A helical minibinder against a putative pre-16S rRNA nuclease

The binder covered a surface of strands, a loop and neighbouring helices on a putative pre-16S rRNA nuclease from Eubacteriales. This surface mixed hydrophobic side chains with polar groups and several acidic residues. All structures and binding effects described here were computed, and none was measured.

Target sequence: MRMMAVDYGDVRTGVAFCDVREMLATAYDTVEERYAPKLAEKLAALAKAEKAEQIVVGLPRNMDGSYGYRCDACRRLGDLLSELTGLPVVYQDERLTTVLAYDLLSAGNVHGKKSKKQVDAVSASVILQSYLDSHR

Starting binder, 63 residues: QRYSRRMVILRFNAKMYVARKEGFSLEEFEREKEKYVRKYAGDPELVALLERMYPMVLEELRR

Modelled complex:
Amino acid sequence: MRMMAVDYGDVRTGVAFCDVREMLATAYDTVEERYAPKLAEKLAALAKAEKAEQIVVGLPRNMDGSYGYRCDACRRLGDLLSELTGLPVVYQDERLTTVLAYDLLSAGNVHGKKSKKQVDAVSASVILQSYLDSHR
Amino acid sequence: QRYSRRMVILRFNAKMYVARKEGFSLEEFEREKEKYVRKYAGDPELVALLERMYPMVLEELRR
Repeated sequence: MRMMAVDYGDVRTGVAFCDVREMLATAYDTVEERYAPKLAEKLAALAKAEKAEQIVVGLPRNMDGSYGYRCDACRRLGDLLSELTGLPVVYQDERLTTVLAYDLLSAGNVHGKKSKKQVDAVSASVILQSYLDSHR
Repeated sequence: QRYSRRMVILRFNAKMYVARKEGFSLEEFEREKEKYVRKYAGDPELVALLERMYPMVLEELRR
């Protein structure tokens, strides 16, 4: 099943896809959009264009394991995506995903705005790969 | 030194994404993959996995 994963952010949302055999998550890019209904429209169009059959939405947790207001925003995005696409939407718990994404990219010494954009896309691939590994 | 195969795969995939964004040639992609094969030569199961996943990663990134 080809899946699209999103790492929902206030300014930039990371996007990744997996192959139809569910073996590998690959970072795609980011979508810059602050307005959630418009973001959902852009992501829905992308899911259709890339023939996604399921959407995985990351759920950020506080370091103590509690859920914050960002989780509510992510669930609302998931509801919008479900409505717009008709696809199943599932959630993947993602503590430390951003820290891990930075660590994974450290070999290049990438800094600034370009670095943040790459981190966001890689974070989405980490979310999706974690989902795939836990459902094997 | 300790590592997990999951973390190595995640790092490899992230590196390939960056390499695509930097406009790597096929030769440069191959060279980057060979660095991972050499680094983890002591783990044949991981090397086999890297070799199997590499063409799949390239197919996804070249779209």

At the start, the binder's first helix lay against target residues including Leu100, Leu104, Val122 and Val126, while its third helix covered target Met23, Leu24 and Thr26. Each candidate was made by swapping residues in the reference, the best binder so far, and was compared with it.

1. Swapping Glu60 to Lys gave a candidate that ranked lower. In the third helix, Glu60 had formed a salt bridge with target Arg2 and rested against target Thr26. The candidate had no reliable pose, but repulsion between lysine and that arginine was a plausible cause.

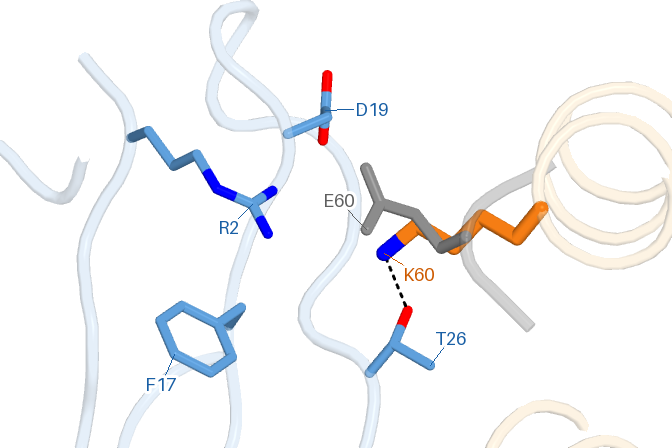
Glu60 to Lys near target Arg2 and Thr26, with the old side chain gray, the new one orange and target residues blue. In every panel, a dashed line is a polar contact in that particular model; only those that persist from model to model count as bonds in the text.

2. Ala19 to Gly was superior by the score and became the reference. Neither residue kept a contact with the target from this first-helix position, so the contacts did not explain the gain.

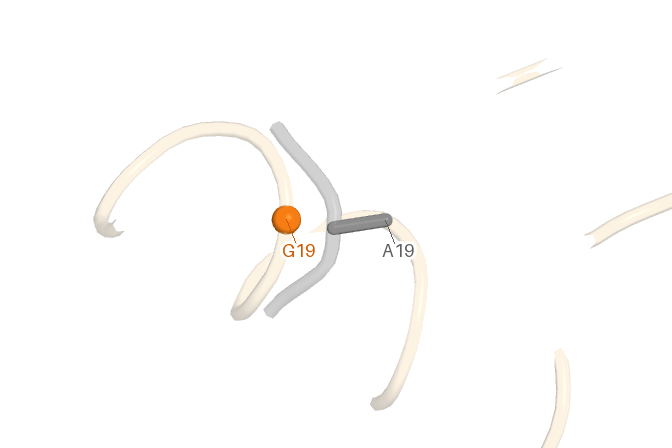
Ala19 to Gly, with no target residue close enough to draw.

3. Together, Arg6 to Tyr and Ala14 to Leu were predicted to weaken binding greatly. In the first helix, Arg6 had made a hydrogen bond to target Ser130 and a salt bridge to target Asp133, while Ala14 sat against target Val122. The candidate could not be placed with confidence. Lost charge at position 6 or crowding at position 14 could have been responsible.

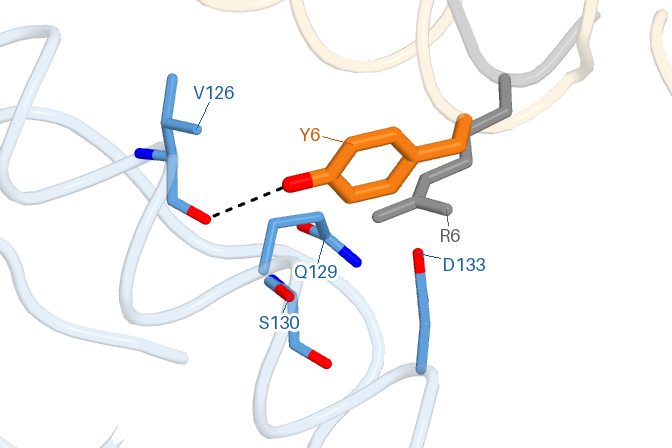
Arg6 to Tyr beside target Val126, Gln129, Ser130 and Asp133.

4. Arg52 to Glu ranked about level with the reference and was not kept. Either side chain only grazed target Met23 from the third helix, which probably explained why reversing the charge mattered little in this setting. Binder Met56 gained a contact with the same methionine, without evident benefit.

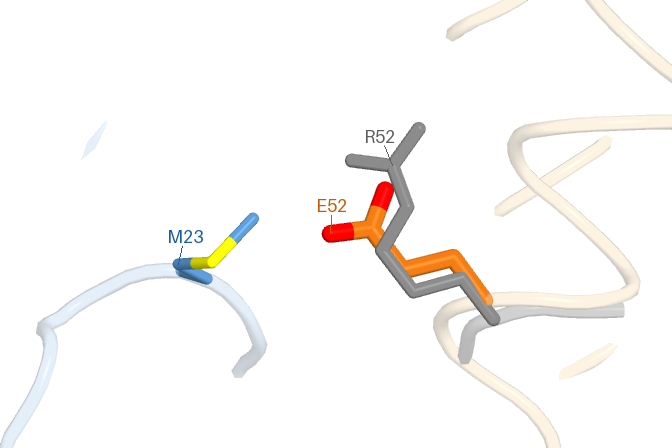
Arg52 to Glu beside target Met23.

5. Glu60 to Gln with Leu61 to Ile was predicted to strengthen binding, and both swaps were carried forward. Position 60 gave up its salt bridge to target Arg2, but glutamine hydrogen-bonded to target Thr26 and the Ala27 backbone and lay against Tyr28. Ile61 lost the leucine's contact with target Thr26. Elsewhere, binder Asn13 gained packing against that threonine and hydrogen bonds to target Ser125 and the Ala27 backbone. An amide can both donate and accept hydrogen bonds, which may have suited this strand, although neither swap was tested alone.

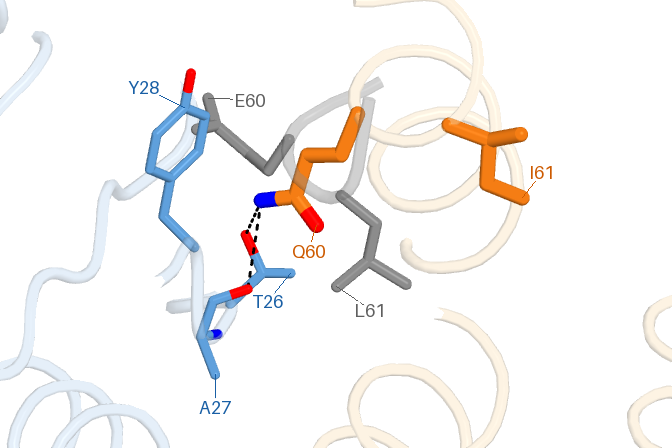
Glu60 to Gln and Leu61 to Ile near target Thr26, Ala27 and Tyr28, with the old binder laid onto the new pose.

6. A candidate combining Arg6 to Gln, Tyr17 to Phe, Leu49 to Arg and Met56 to Leu ranked far lower. Its pose was uncertain. Glutamine could not replace the salt bridge to target Asp133, and phenylalanine removed the hydroxyl from a first-helix ring lodged among target Ala27, Tyr28, Asp29, Gln118 and Ala121. In the third helix, Met56 had covered target Asp19, Leu24 and Thr26, while Leu49 had only brushed the target loop. No single swap could be blamed.

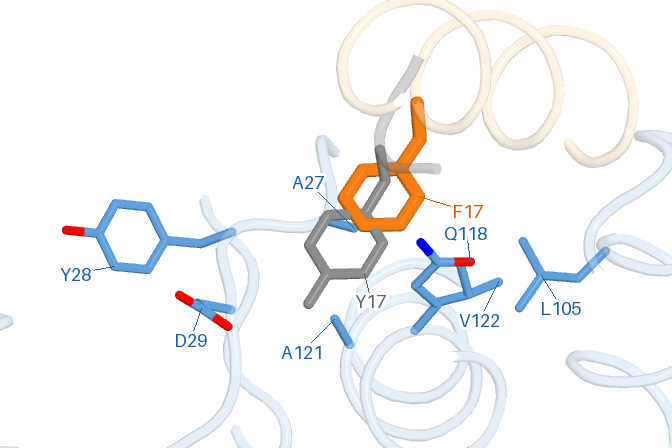
Tyr17 to Phe among target Ala27, Tyr28, Asp29, Gln118 and Ala121.

7. Arg31 to Ala left the ranking essentially unchanged, and the reference stood. This second-helix position had no lasting contact with the target before or after the swap.

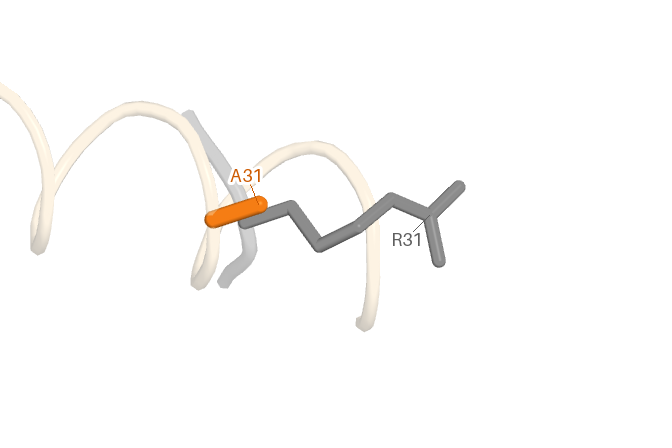
Arg31 to Ala, with no target residue within drawing range.

8. Leu10 to Ile, Arg11 to Gln, Tyr17 to Ala and Lys21 to Leu gave a candidate that was far inferior by the score. All lay in the first helix. Leu10 had nestled against target Leu104, Val126 and Gln129, Arg11 had leaned on target Leu104, and Lys21 had paired with target Asp29. No dependable pose emerged, but losing both that charge pair and the broad Tyr17 ring offered a likely explanation.

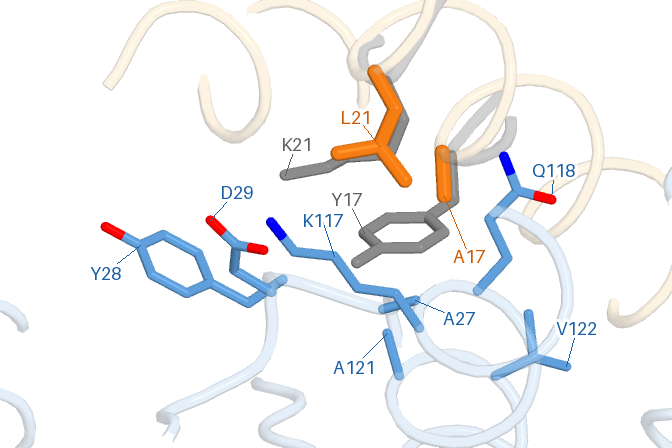
Tyr17 to Ala and Lys21 to Leu near target Tyr28, Asp29, Gln118 and Ala121.

9. With Arg52 to Pro, predicted binding weakened sharply. In this reference Arg52 lay against target Met23 and Leu24, close to the like charge of target Arg21. Proline lacks the backbone hydrogen needed for helical bonding, so it may have distorted the third helix as well as removing those contacts. The candidate's placement was unresolved.

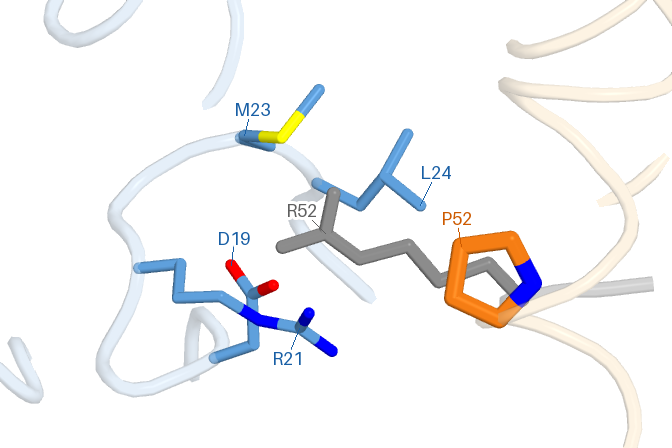
Arg52 to Pro, laid onto the earlier pose, near target Asp19, Arg21, Met23 and Leu24.

10. Met7 to Glu ranked far lower. Methionine had rested on target Leu100 from the first helix, and the candidate had no trustworthy pose. A charge beside that leucine may have been unfavorable in this particular sequence, but the result did not establish that methionine was required.

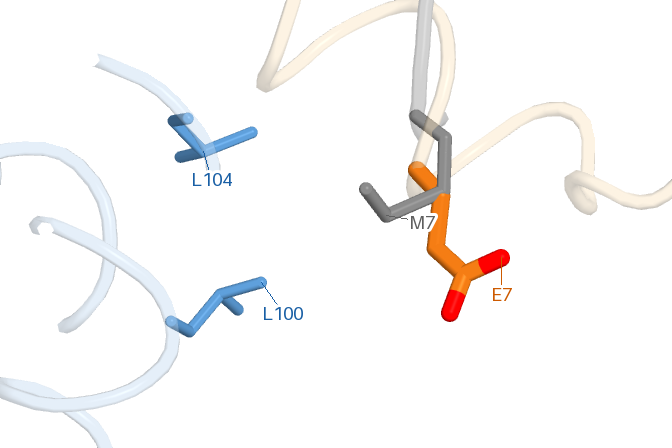
Met7 to Glu beside target Leu100 and Leu104.

11. Lys35 to Ala ranked higher and entered the reference. Neither side chain engaged the target steadily from the second helix. Alanine favors helices, so an effect on the binder's own fold was possible, but contacts at this position gave no explanation.

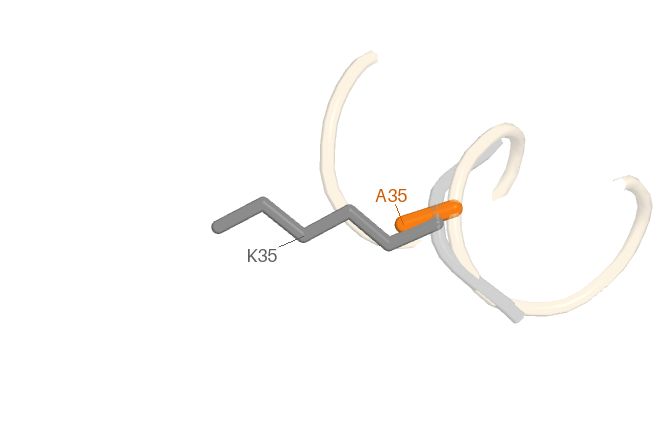
Lys35 to Ala, with no target residue near enough to show.

12. Leu10 to Glu, Lys15 to Gln, Tyr17 to Gln and Arg52 to Pro were together predicted to weaken binding severely. The swaps put a charge where Leu10 had met target Leu104 and Val126, removed the Tyr17 ring and again placed proline in a helix. Arg52 by now also had a salt bridge with target Asp19 to lose, whereas Lys15 had only skimmed target Gln. With no reliable pose, these possible causes could not be separated.

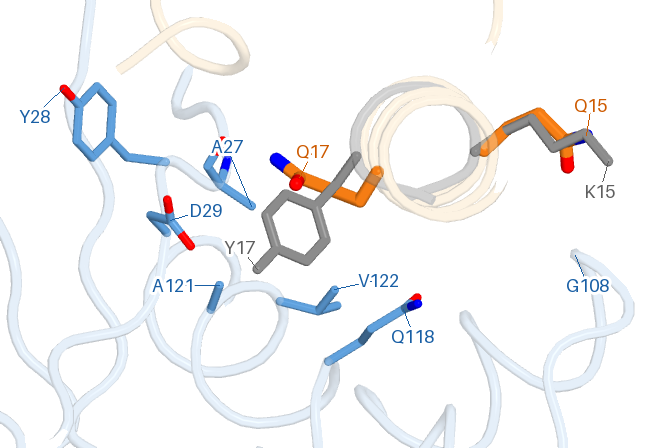
Tyr17 to Gln and Lys15 to Gln, laid onto the earlier pose, near target Tyr28, Asp29, Gly108 and Gln118.

13. The candidate with Arg6 to Leu, Asn13 to Ile, Arg52 to Leu and Met53 to Leu was greatly inferior by the score. Its position on the target was uncertain. Hydrocarbon side chains could reproduce neither the salt bridges to target Asp133 and Asp19 nor the hydrogen bonds of binder Asn13, which probably contributed. Met53 had covered target Leu24 and Thr26, and the separate effect of leucine there was unknown.

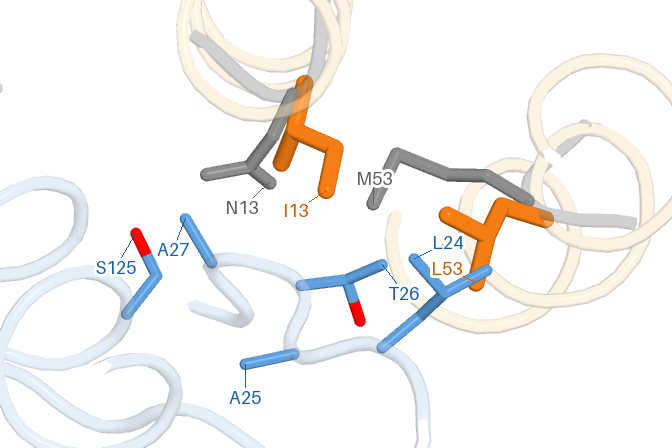
Asn13 to Ile and Met53 to Leu, laid onto the earlier pose, near target Leu24, Thr26, Ala27 and Ser125.

14. Arg6 to Lys, Leu10 to Gly, Lys15 to Arg and Glu22 to Val ranked far lower as a set. No convincing pose was found. Glycine removed the side chain that had met target Leu104 and Val126 and may have loosened the first helix. Lys6 kept the charge but not arginine's hydrogen-bonding geometry. Lys15 and Glu22 had made only glancing contacts, so they seemed less likely causes.

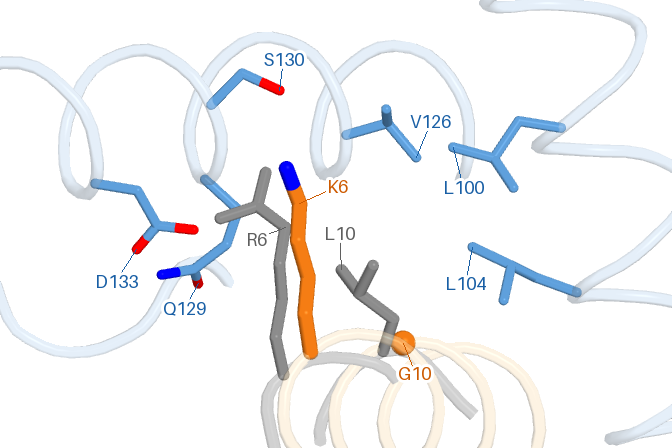
Arg6 to Lys and Leu10 to Gly near target Leu104, Val126, Ser130 and Asp133.

15. Pairing Asn13 to Trp with Arg52 to Tyr was predicted to weaken binding greatly. Tryptophan was probably too bulky for the asparagine's place among target Thr26, Ala27 and Ser125, and tyrosine could not form a salt bridge with target Asp19. Either might have mattered, and the candidate could not be placed reliably.

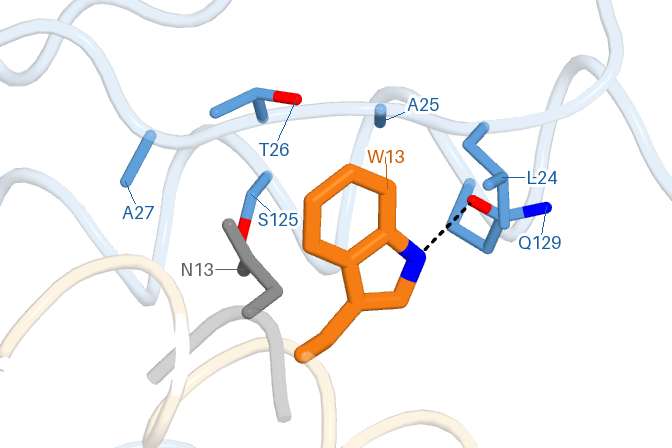
Asn13 to Trp among target Leu24, Thr26, Ala27 and Ser125.

16. Met7 to Glu, Phe24 to Trp, Ala41 to Gly and Glu45 to Ile gave a candidate that was superior by the score, and all four were kept. Position 7 lost its contact with target Leu100. Loop positions 24 and 41 and third-helix position 45 had no persistent target contact before or after. Binder Lys15, however, gained a hydrogen bond to the backbone of target Gly108. Glu7, very costly in candidate 10, was thus tolerated in a changed sequence, though the contacts did not reveal why, or which swap helped.

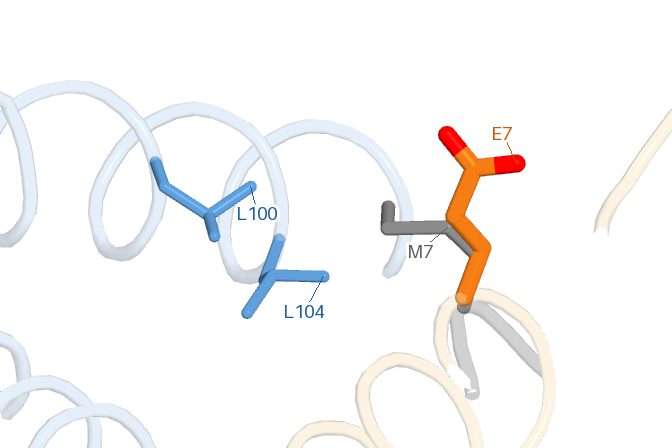
Met7 to Glu near target Leu100 and Leu104.

17. Arg52 to Glu, repeated on this reference, ranked far lower. Arginine had paired with target Asp19 and lain against target Arg21, Met23 and Leu24. Glutamate paired with Arg21 instead, but brought a like charge near Asp19 and lost the packing. The binder also lost the Lys15 hydrogen bond and the Met56 contact with target Leu24. The contrast with candidate 4 suggested that position 52 mattered once it was closely engaged with this loop.

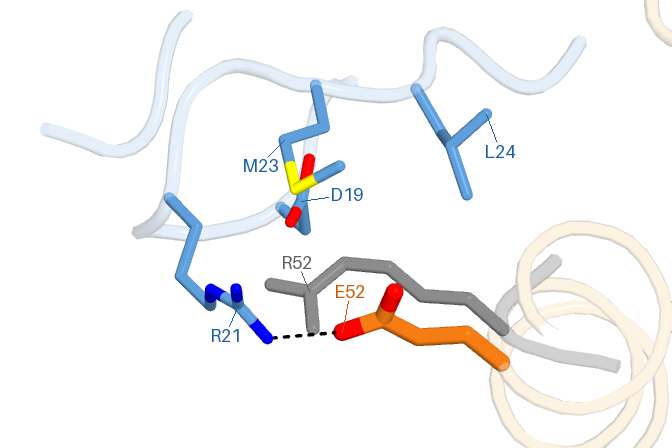
Arg52 to Glu beside target Asp19, Arg21, Met23 and Leu24.

Candidate 16 was the best overall, ranking far higher than the start, with a confidently predicted interface. It carried Met7 to Glu, Ala19 to Gly, Phe24 to Trp, Lys35 to Ala, Ala41 to Gly, Glu45 to Ile, Glu60 to Gln and Leu61 to Ile.

Final binder: QRYSRREVILRFNAKMYVGRKEGWSLEEFEREKEAYVRKYGGDPILVALLERMYPMVLEQIRR

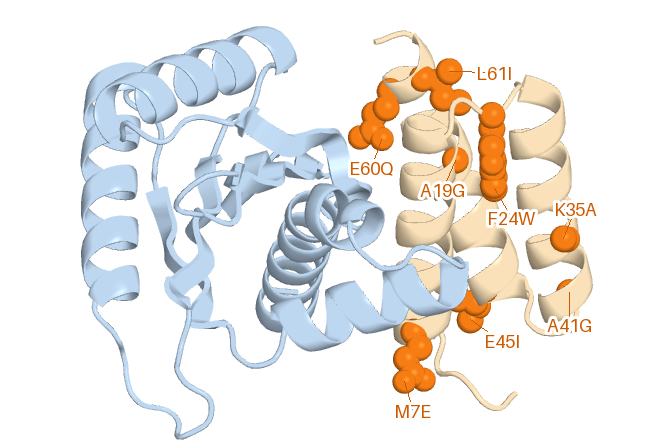
The final complex, with the target pale blue, the binder pale orange and side chains that differ from the start as orange spheres.

In the binder's first helix, the predictions favored arginine at 6 for target Ser130 and Asp133, a hydrophobic residue at 10 for target Leu104 and Val126, and a small amide at 13 for target Ala27 and Ser125. They also favored a small residue at 14, tyrosine at 17 and a positive charge at 21 for target Asp29. All these preferences were inferred from combined swaps. In the third helix, the favored design had arginine at 52 facing target Asp19, methionines at 53 and 56 over target Leu24 and Thr26, and glutamine at 60 bonded to the target strand. The predictions argued against lysine at 60, proline at 52, glutamate at 52 when close to target Asp19, and replacing several interface residues at once.